# Sequence edits in a minibinder against a 2'-5' RNA ligase

The target is a 2'-5' RNA ligase from Micromonosporaceae.

Target sequence: MIPDSGLVVPFPDVEYAVGAHRHRHDPRAAIGVPAHVTIHFPWIPAATVDDAALTKVRDLAASVEPFEVTFNELHWFGETVLYLAPEPEHQLRDLSDRSAALWPEAPRYGGAFDDVVPHLTIGQADQAELRPVEAALARELPLKAKADEVYWFALNKEGRWERRAAFPLGG

Starting binder sequence: SEEKMESIKALIYLYFKAKGYKKVKVEADEKEGVVRVYASEDDDEPELVKEYKYDQLPELMYDY

Modelled complex:
Amino acid sequence: MIPDSGLVVPFPDVEYAVGAHRHRHDPRAAIGVPAHVTIHFPWIPAATVDDAALTKVRDLAASVEPFEVTFNELHWFGETVLYLAPEPEHQLRDLSDRSAALWPEAPRYGGAFDDVVPHLTIGQADQAELRPVEAALARELPLKAKADEVYWFALNKEGRWERRAAFPLGG
Amino acid sequence: SEEKMESIKALIYLYFKAKGYKKVKVEADEKEGVVRVYASEDDDEPELVKEYKYDQLPELMYDY
């Protein structure tokens, strides 16, 4: 089964700083995924999404007021994934944990993690490729942004990720 | 578990498809504790392009 659906919070405010790096070093940026922090991936299969599911996403998003995020730290998952850490993280973590509770049939990352960490991925590549990116981006920190929507993204027939819906935080 | 491994393999598959490979196969070798990725950019037979040790696998999932 191909994971073809996800829920994210986009951060357009930081695209000026991260966009080119992500385009070069994160293949998903090249096929339509903007700078974001993941709320739920994989979500339920896109073909199974109905009005009831969309209403639950809307209500989840409406329950959290828009909030400011600062990205002031670069970190690595293992040796190959460079990311920005959001601060504060608790609203993003709350959205993600509550989404997982709403759809227990879709464990986040297939259940690979005991603790799911909010993050904005810059790229996945060898460190030799990403260390210059890390150094360049560090000089642009802090990056300030606002979280104000949850997007549903799905893979289309052309193999690109496209936004299928947007749900305002705070209603 | 087998469910976790299938999820990991699916995410690795998507990563290589996003890189532009036309054919992608992801196979786990439990005896050696590795996951191998075979891929080709055209209709030719896929060749080994990447190998991950099992202890590297959790980090790869956060590409999303």

All structures and effects on binding described here come from computation, not measurement.

Step 1. The edit p.Tyr52Gln, in strand 3 of the binder, is predicted to destabilize the complex. Tyr52 has no lasting contact with the target, yet the Gln variant cannot be placed on the target with confidence. The ring may support the binder's own fold. The starting sequence remains the parent, the best design so far and the basis for the next edit.

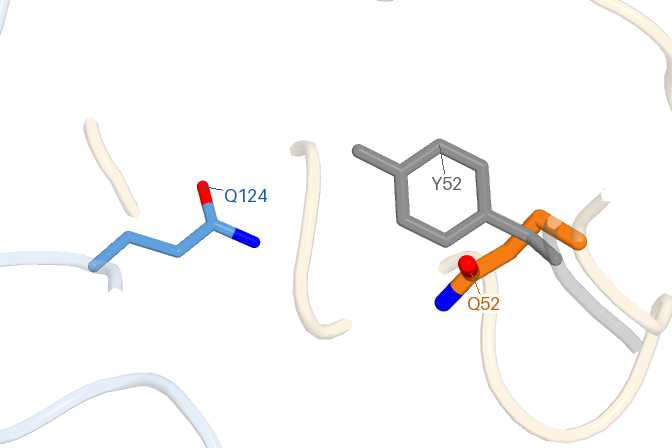
The edit p.Tyr52Gln with target Gln124; in close-ups the old side chain is gray, the new one orange and target residues blue. The close-ups each come from a single predicted structure, whose polar contacts are dashed; the text goes by what most predictions agree on, which may be fewer bonds.

Step 2. In helix 1, p.Ser7Thr is predicted to be beneficial. Serine only grazes target Tyr109 and Gly110, whereas threonine rests against both and reaches target Pro42. Its extra methyl group probably fills a small gap. Elsewhere, binder Asp63 gains a hydrogen bond to target Gln124. This variant becomes the parent.

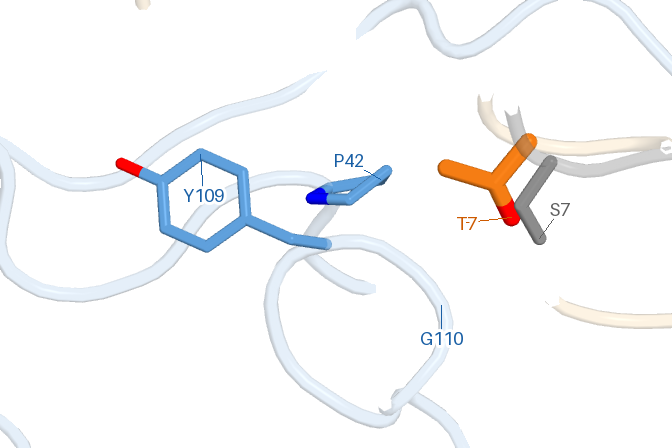
The edit p.Ser7Thr with target Pro42, Tyr109 and Gly110.

Step 3. Further along helix 1, p.Ala18Val is predicted to destabilize the complex strongly. Both side chains lie against target Pro27 and Ile31, but with valine, binder Thr7 loses target Tyr109, and binder Leu60 and Asp63 lose contacts with target Gln124. The branched side chain may be too bulky here, shifting the binder. Ala18 stays.

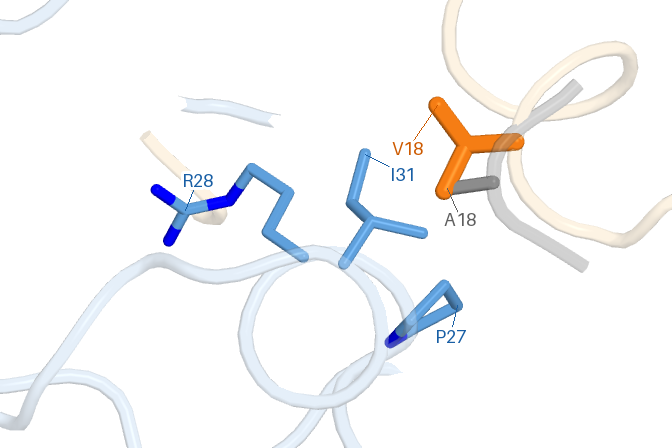
The edit p.Ala18Val with target Pro27, Arg28 and Ile31.

Step 4. The helix 2 edit p.Met61Val is predicted to be neutral. Valine meets target Tyr109 and Phe113 as methionine does, suggesting that a smaller nonpolar group suffices for these rings. Binder Lys4 gains a hydrogen bond to the backbone of target Gly111, while binder Leu60 and Asp63 lose contacts with target Gln124. The parent keeps Met61.

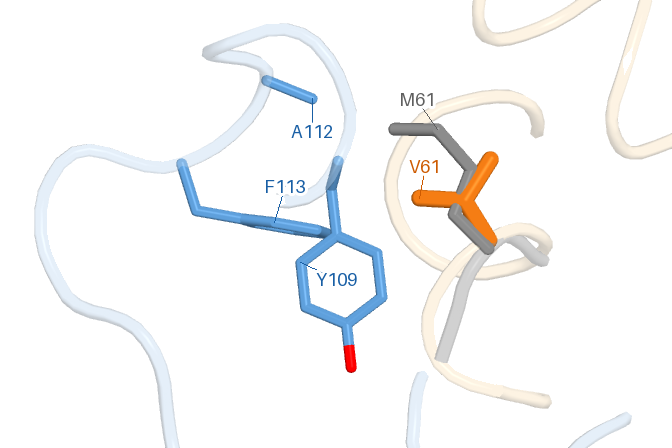
The edit p.Met61Val with target Tyr109, Ala112 and Phe113.

Step 5. A charge reversal in strand 3, p.Lys50Asp, leaves predicted stability about the same. In this parent, lysine only brushes target Asp126, so little appears to be lost when aspartate makes no persistent contact. The hydrogen bond from binder Asp63 to target Gln124 also disappears. The edit is not carried forward.

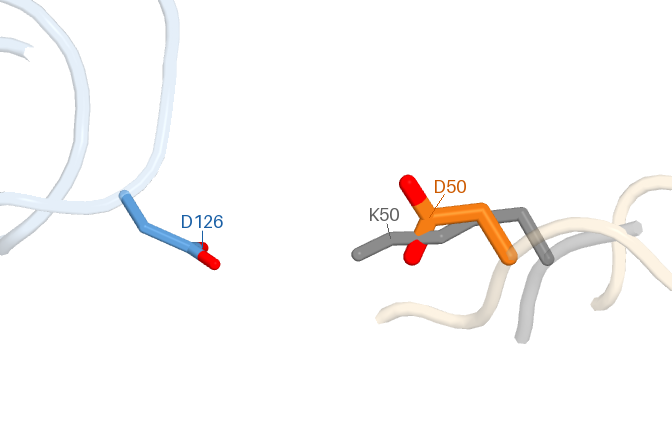
The edit p.Lys50Asp with target Asp126.

Step 6. Together, the helix 1 edits p.Leu11Tyr and p.Tyr15Arg are predicted to be highly deleterious. Tyr11 retains leucine's contacts with target Pro3 and Phe41, adds Pro42 and Tyr109, and hydrogen-bonds to the Phe41 backbone. Arg15 still meets target Pro27 and Gln124 but brings positive charge close to target Arg28. Elsewhere, binder Glu59 gains hydrogen bonds, while binder Thr7 and Tyr62 lose some packing. Charge repulsion is a plausible cost, although this step cannot separate the edits. Neither is kept.

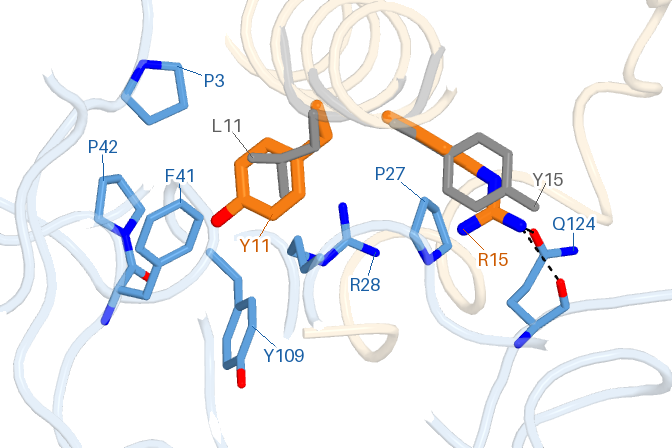
The edits p.Leu11Tyr and p.Tyr15Arg with target Pro3, Pro27, Arg28, Phe41, Pro42, Tyr109 and Gln124.

Step 7. At the binder's C-terminus, p.Tyr64Asn is predicted to be deleterious. Asparagine preserves the contacts with target Arg28, Thr38 and Phe41 and adds hydrogen bonds to target Arg28 and Tyr109, the latter through its backbone. However, binder Thr7, Leu60 and Tyr62 each lose some packing. The new polar bonds apparently cannot replace a broad aromatic ring, and Tyr64 stays.

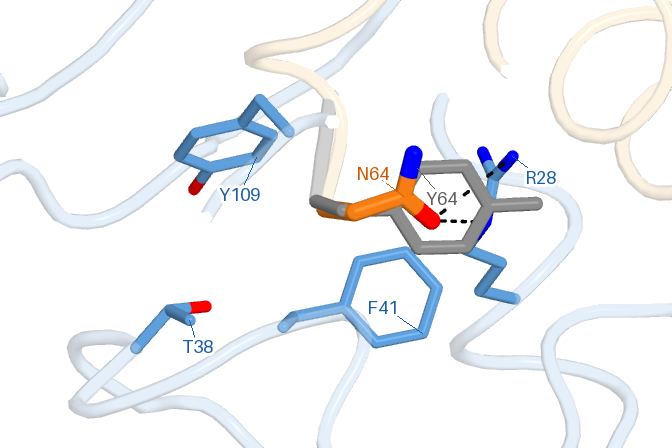
The edit p.Tyr64Asn with target Arg28, Thr38, Phe41 and Tyr109.

Step 8. With p.Lys19Arg in helix 1, the complex is predicted to be destabilized. Both residues are positive and both touch target Pro27. Binder Thr7 loses its packing against target Tyr109, but the local contacts offer no clear explanation. The parent retains lysine.

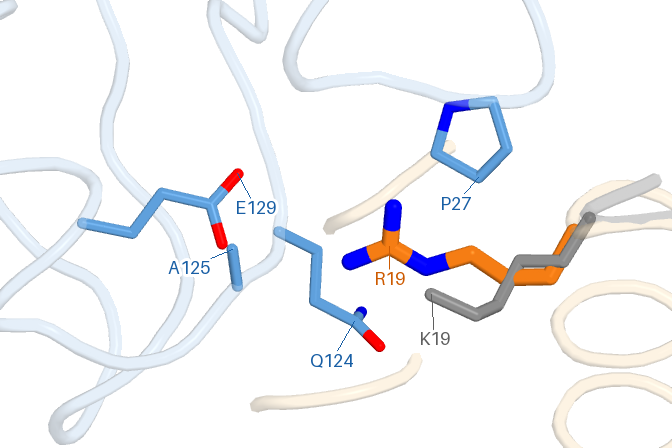
The edit p.Lys19Arg with target Pro27, Gln124, Ala125 and Glu129.

Step 9. The edit p.Ala18Ile is predicted to be strongly deleterious. Isoleucine touches target Pro27 and Ile31, as alanine does. Binder Lys4 gains a hydrogen bond to target Gly111, but binder Thr7 and Asp63 lose the same contacts as in step 3. Both steps suggest that helix 1 lies too close to the target here for a larger, β-branched residue. Ala18 is kept.

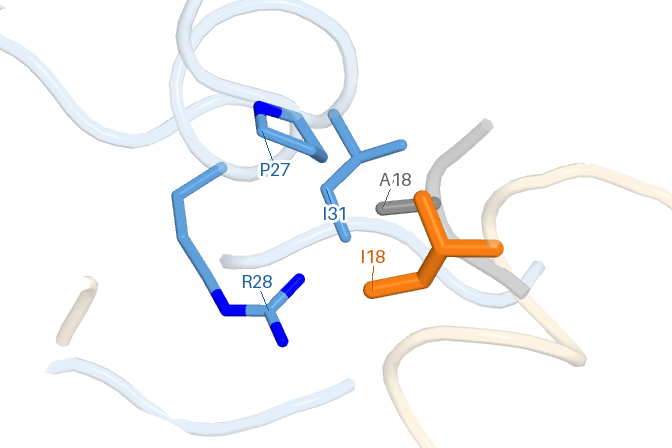
The edit p.Ala18Ile with target Pro27, Arg28 and Ile31.

Step 10. Also in helix 1, p.Tyr13Asp is predicted to destabilize the complex. Tyrosine lies against target Ile2, while aspartate finds no stable partner. Neighboring binder Leu14 loses Ile2 as well, and some contacts with target Gln124 go. A short, charged side chain seems poorly suited to this hydrophobic spot, and the edit is dropped.

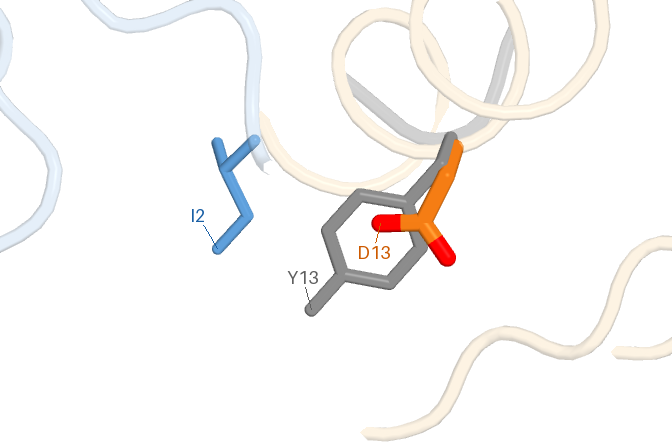
The edit p.Tyr13Asp with target Ile2.

Step 11. At the next position, p.Leu14Ala is predicted to be deleterious. Leucine covers target Ile2 and Pro3, but alanine's methyl group holds contact with neither. Lost hydrophobic packing is the likely cause. The parent is unchanged.

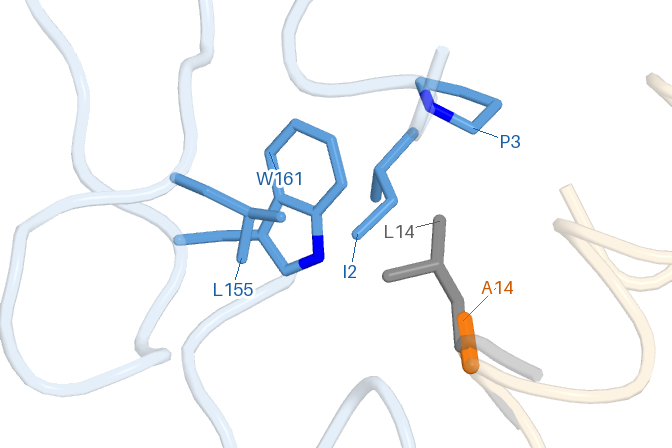
The edit p.Leu14Ala with target Ile2, Pro3, Leu155 and Trp161.

Step 12. In helix 2, p.Met61Glu is predicted to destabilize the complex greatly. Methionine sits against target Tyr109 and Phe113, whereas the variant yields no reliable bound structure from which to read contacts. Since valine is tolerated, the likely problem is the cost of burying a carboxylate against aromatic rings. Met61 remains.

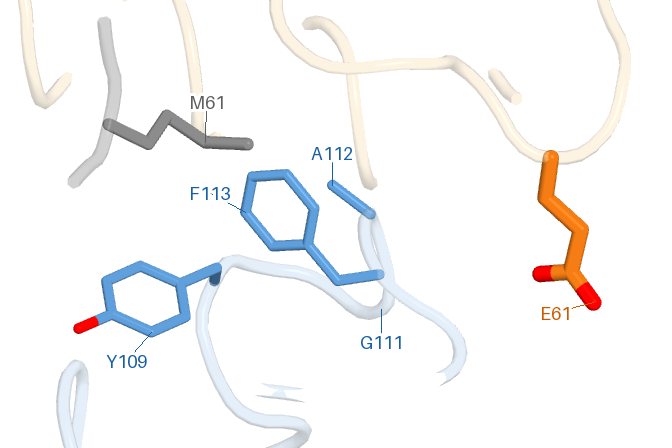
The edit p.Met61Glu, superimposed on the parent's pose, with target Tyr109, Gly111, Ala112 and Phe113.

Step 13. The helix 1 edit p.Leu14Val is predicted to be highly deleterious. Valine only skims target Ile2 and lacks leucine's contact with target Pro3. Shorter reach cannot explain why the penalty exceeds that of alanine, so valine's lower helix propensity may contribute. Leu14 is retained.

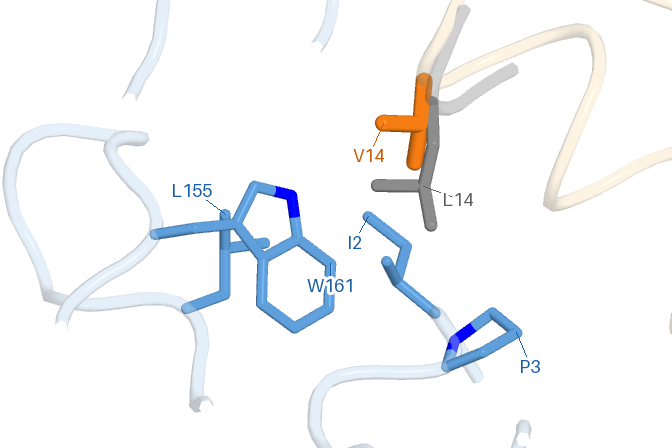
The edit p.Leu14Val with target Ile2, Pro3, Leu155 and Trp161.

Step 14. In the same helix, p.Leu11Phe is predicted to stabilize the complex. Leucine touches target Pro3 and Phe41; phenylalanine gives up Pro3, keeps Phe41 and reaches target Pro42 and Tyr109. Its flat ring probably suits this cluster of aromatic and proline rings well enough to outweigh some lost packing at binder Leu60 and Tyr62. The new parent carries Thr7 and Phe11.

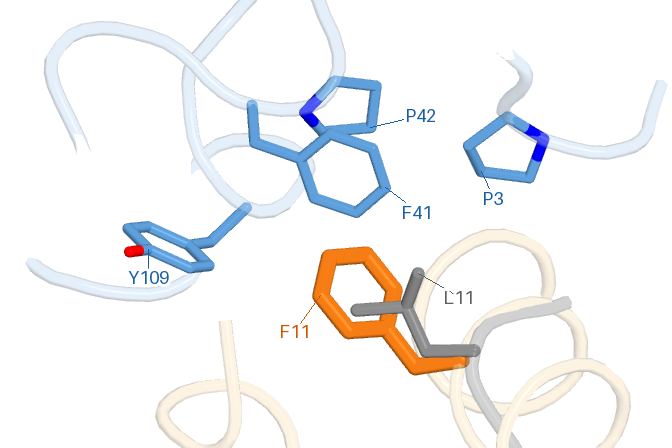
The edit p.Leu11Phe with target Pro3, Phe41, Pro42 and Tyr109.

Step 15. For p.Lys50Arg in strand 3, the predicted effect is neutral. Lysine forms a salt bridge with target Asp126 in this parent, and arginine does likewise, while binder Tyr64 loses a backbone hydrogen bond to target His119. Given that aspartate is also tolerated in step 5, the bridge appears to contribute little. Lys50 stays.

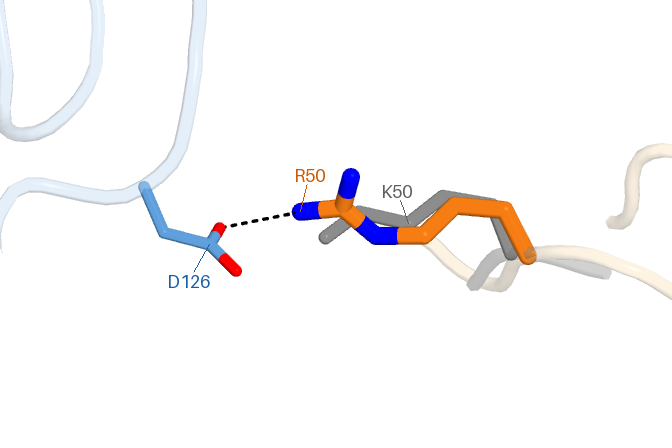
The edit p.Lys50Arg with target Asp126.

Step 16. The pair p.Tyr15Leu, in helix 1, and p.Asp63Gly, in helix 2, is predicted to be beneficial. Leu15 keeps tyrosine's packing against target Pro27 and Gln124 without its hydrogen bond to the Gln124 backbone. Gly63 gives up aspartate's salt bridge with target Arg28 and its contacts with Gln124, and instead hydrogen-bonds through its backbone to target Arg28 and Thr121. Binder Tyr64 loses backbone bonds to target Tyr109 and His119. Glycine may let the main chain settle closer, or leucine may fit better, but neither edit is tested alone. Both enter the parent.

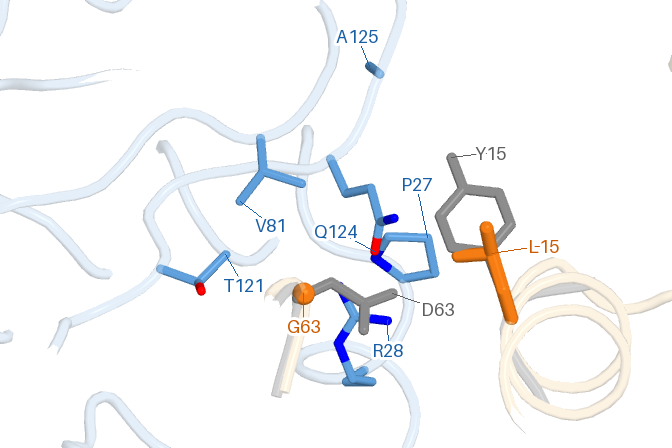
The edits p.Tyr15Leu and p.Asp63Gly with target Pro27, Arg28, Val81, Thr121, Gln124 and Ala125.

Step 17. The helix 1 edit p.Phe11Tyr is predicted to destabilize the complex. Tyrosine hydrogen-bonds to target Arg28 and Gln124 instead of nestling against target Phe41, Pro42 and Tyr109. Binder Met61 loses target Phe113, although binder Tyr64 gains a backbone bond to target His36. The hydroxyl seems to draw the ring toward polar partners in this parent, at the expense of packing. Phe11 is kept.

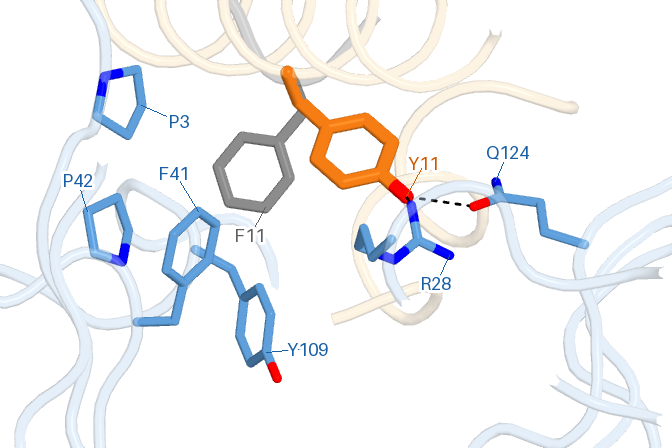
The edit p.Phe11Tyr with target Pro3, Arg28, Phe41, Pro42, Tyr109 and Gln124.

The best design is the variant from step 16, which combines p.Ser7Thr, p.Leu11Phe, p.Tyr15Leu and p.Asp63Gly. Its complex is predicted to be far more stable than the starting one, and its interface is modelled with confidence.

Final binder sequence: SEEKMETIKAFIYLLFKAKGYKKVKVEADEKEGVVRVYASEDDDEPELVKEYKYDQLPELMYGY

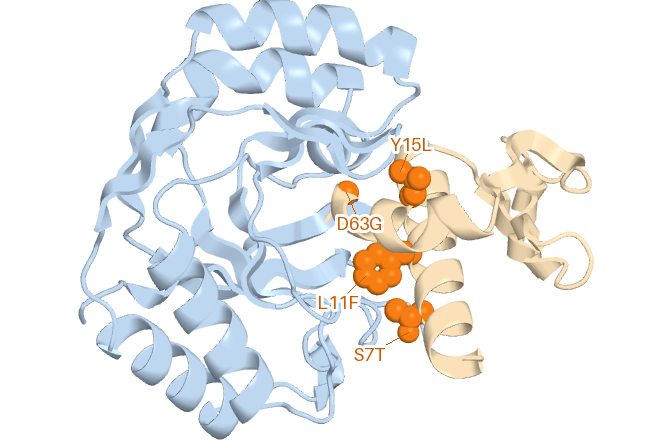
The whole final complex, with the target pale blue, the binder pale orange and side chains that differ from the start as orange spheres.

For this target, the predictions favor a closely fitted, mostly nonpolar face on binder helix 1. Threonine at position 7 and phenylalanine at 11 suit the region around target Phe41, Pro42, Tyr109 and Gly110. Binder Tyr13 and Leu14 supply the reach to cover target Ile2 and Pro3, while position 18 does best with a small alanine against target Pro27 and Ile31. Lysine is preferred to arginine at binder position 19, and Leu15 is favored jointly with Gly63.

At the binder's other end, the predictions favor a nonpolar residue at 61 against target Tyr109 and Phe113, and tyrosine over asparagine at 64. Binder Tyr62, though never edited, packs and hydrogen-bonds extensively around target Phe77, Phe113 and His119. The charge at binder position 50 seems to matter little. The predictions argue against acidic residues at 13 and 61, shorter side chains at 14, branched bulk at 18, a hydroxyl on the Phe11 ring and glutamine in place of Tyr52. Extra hydrogen bonds are no assurance of better predicted binding when they come at the cost of aromatic packing.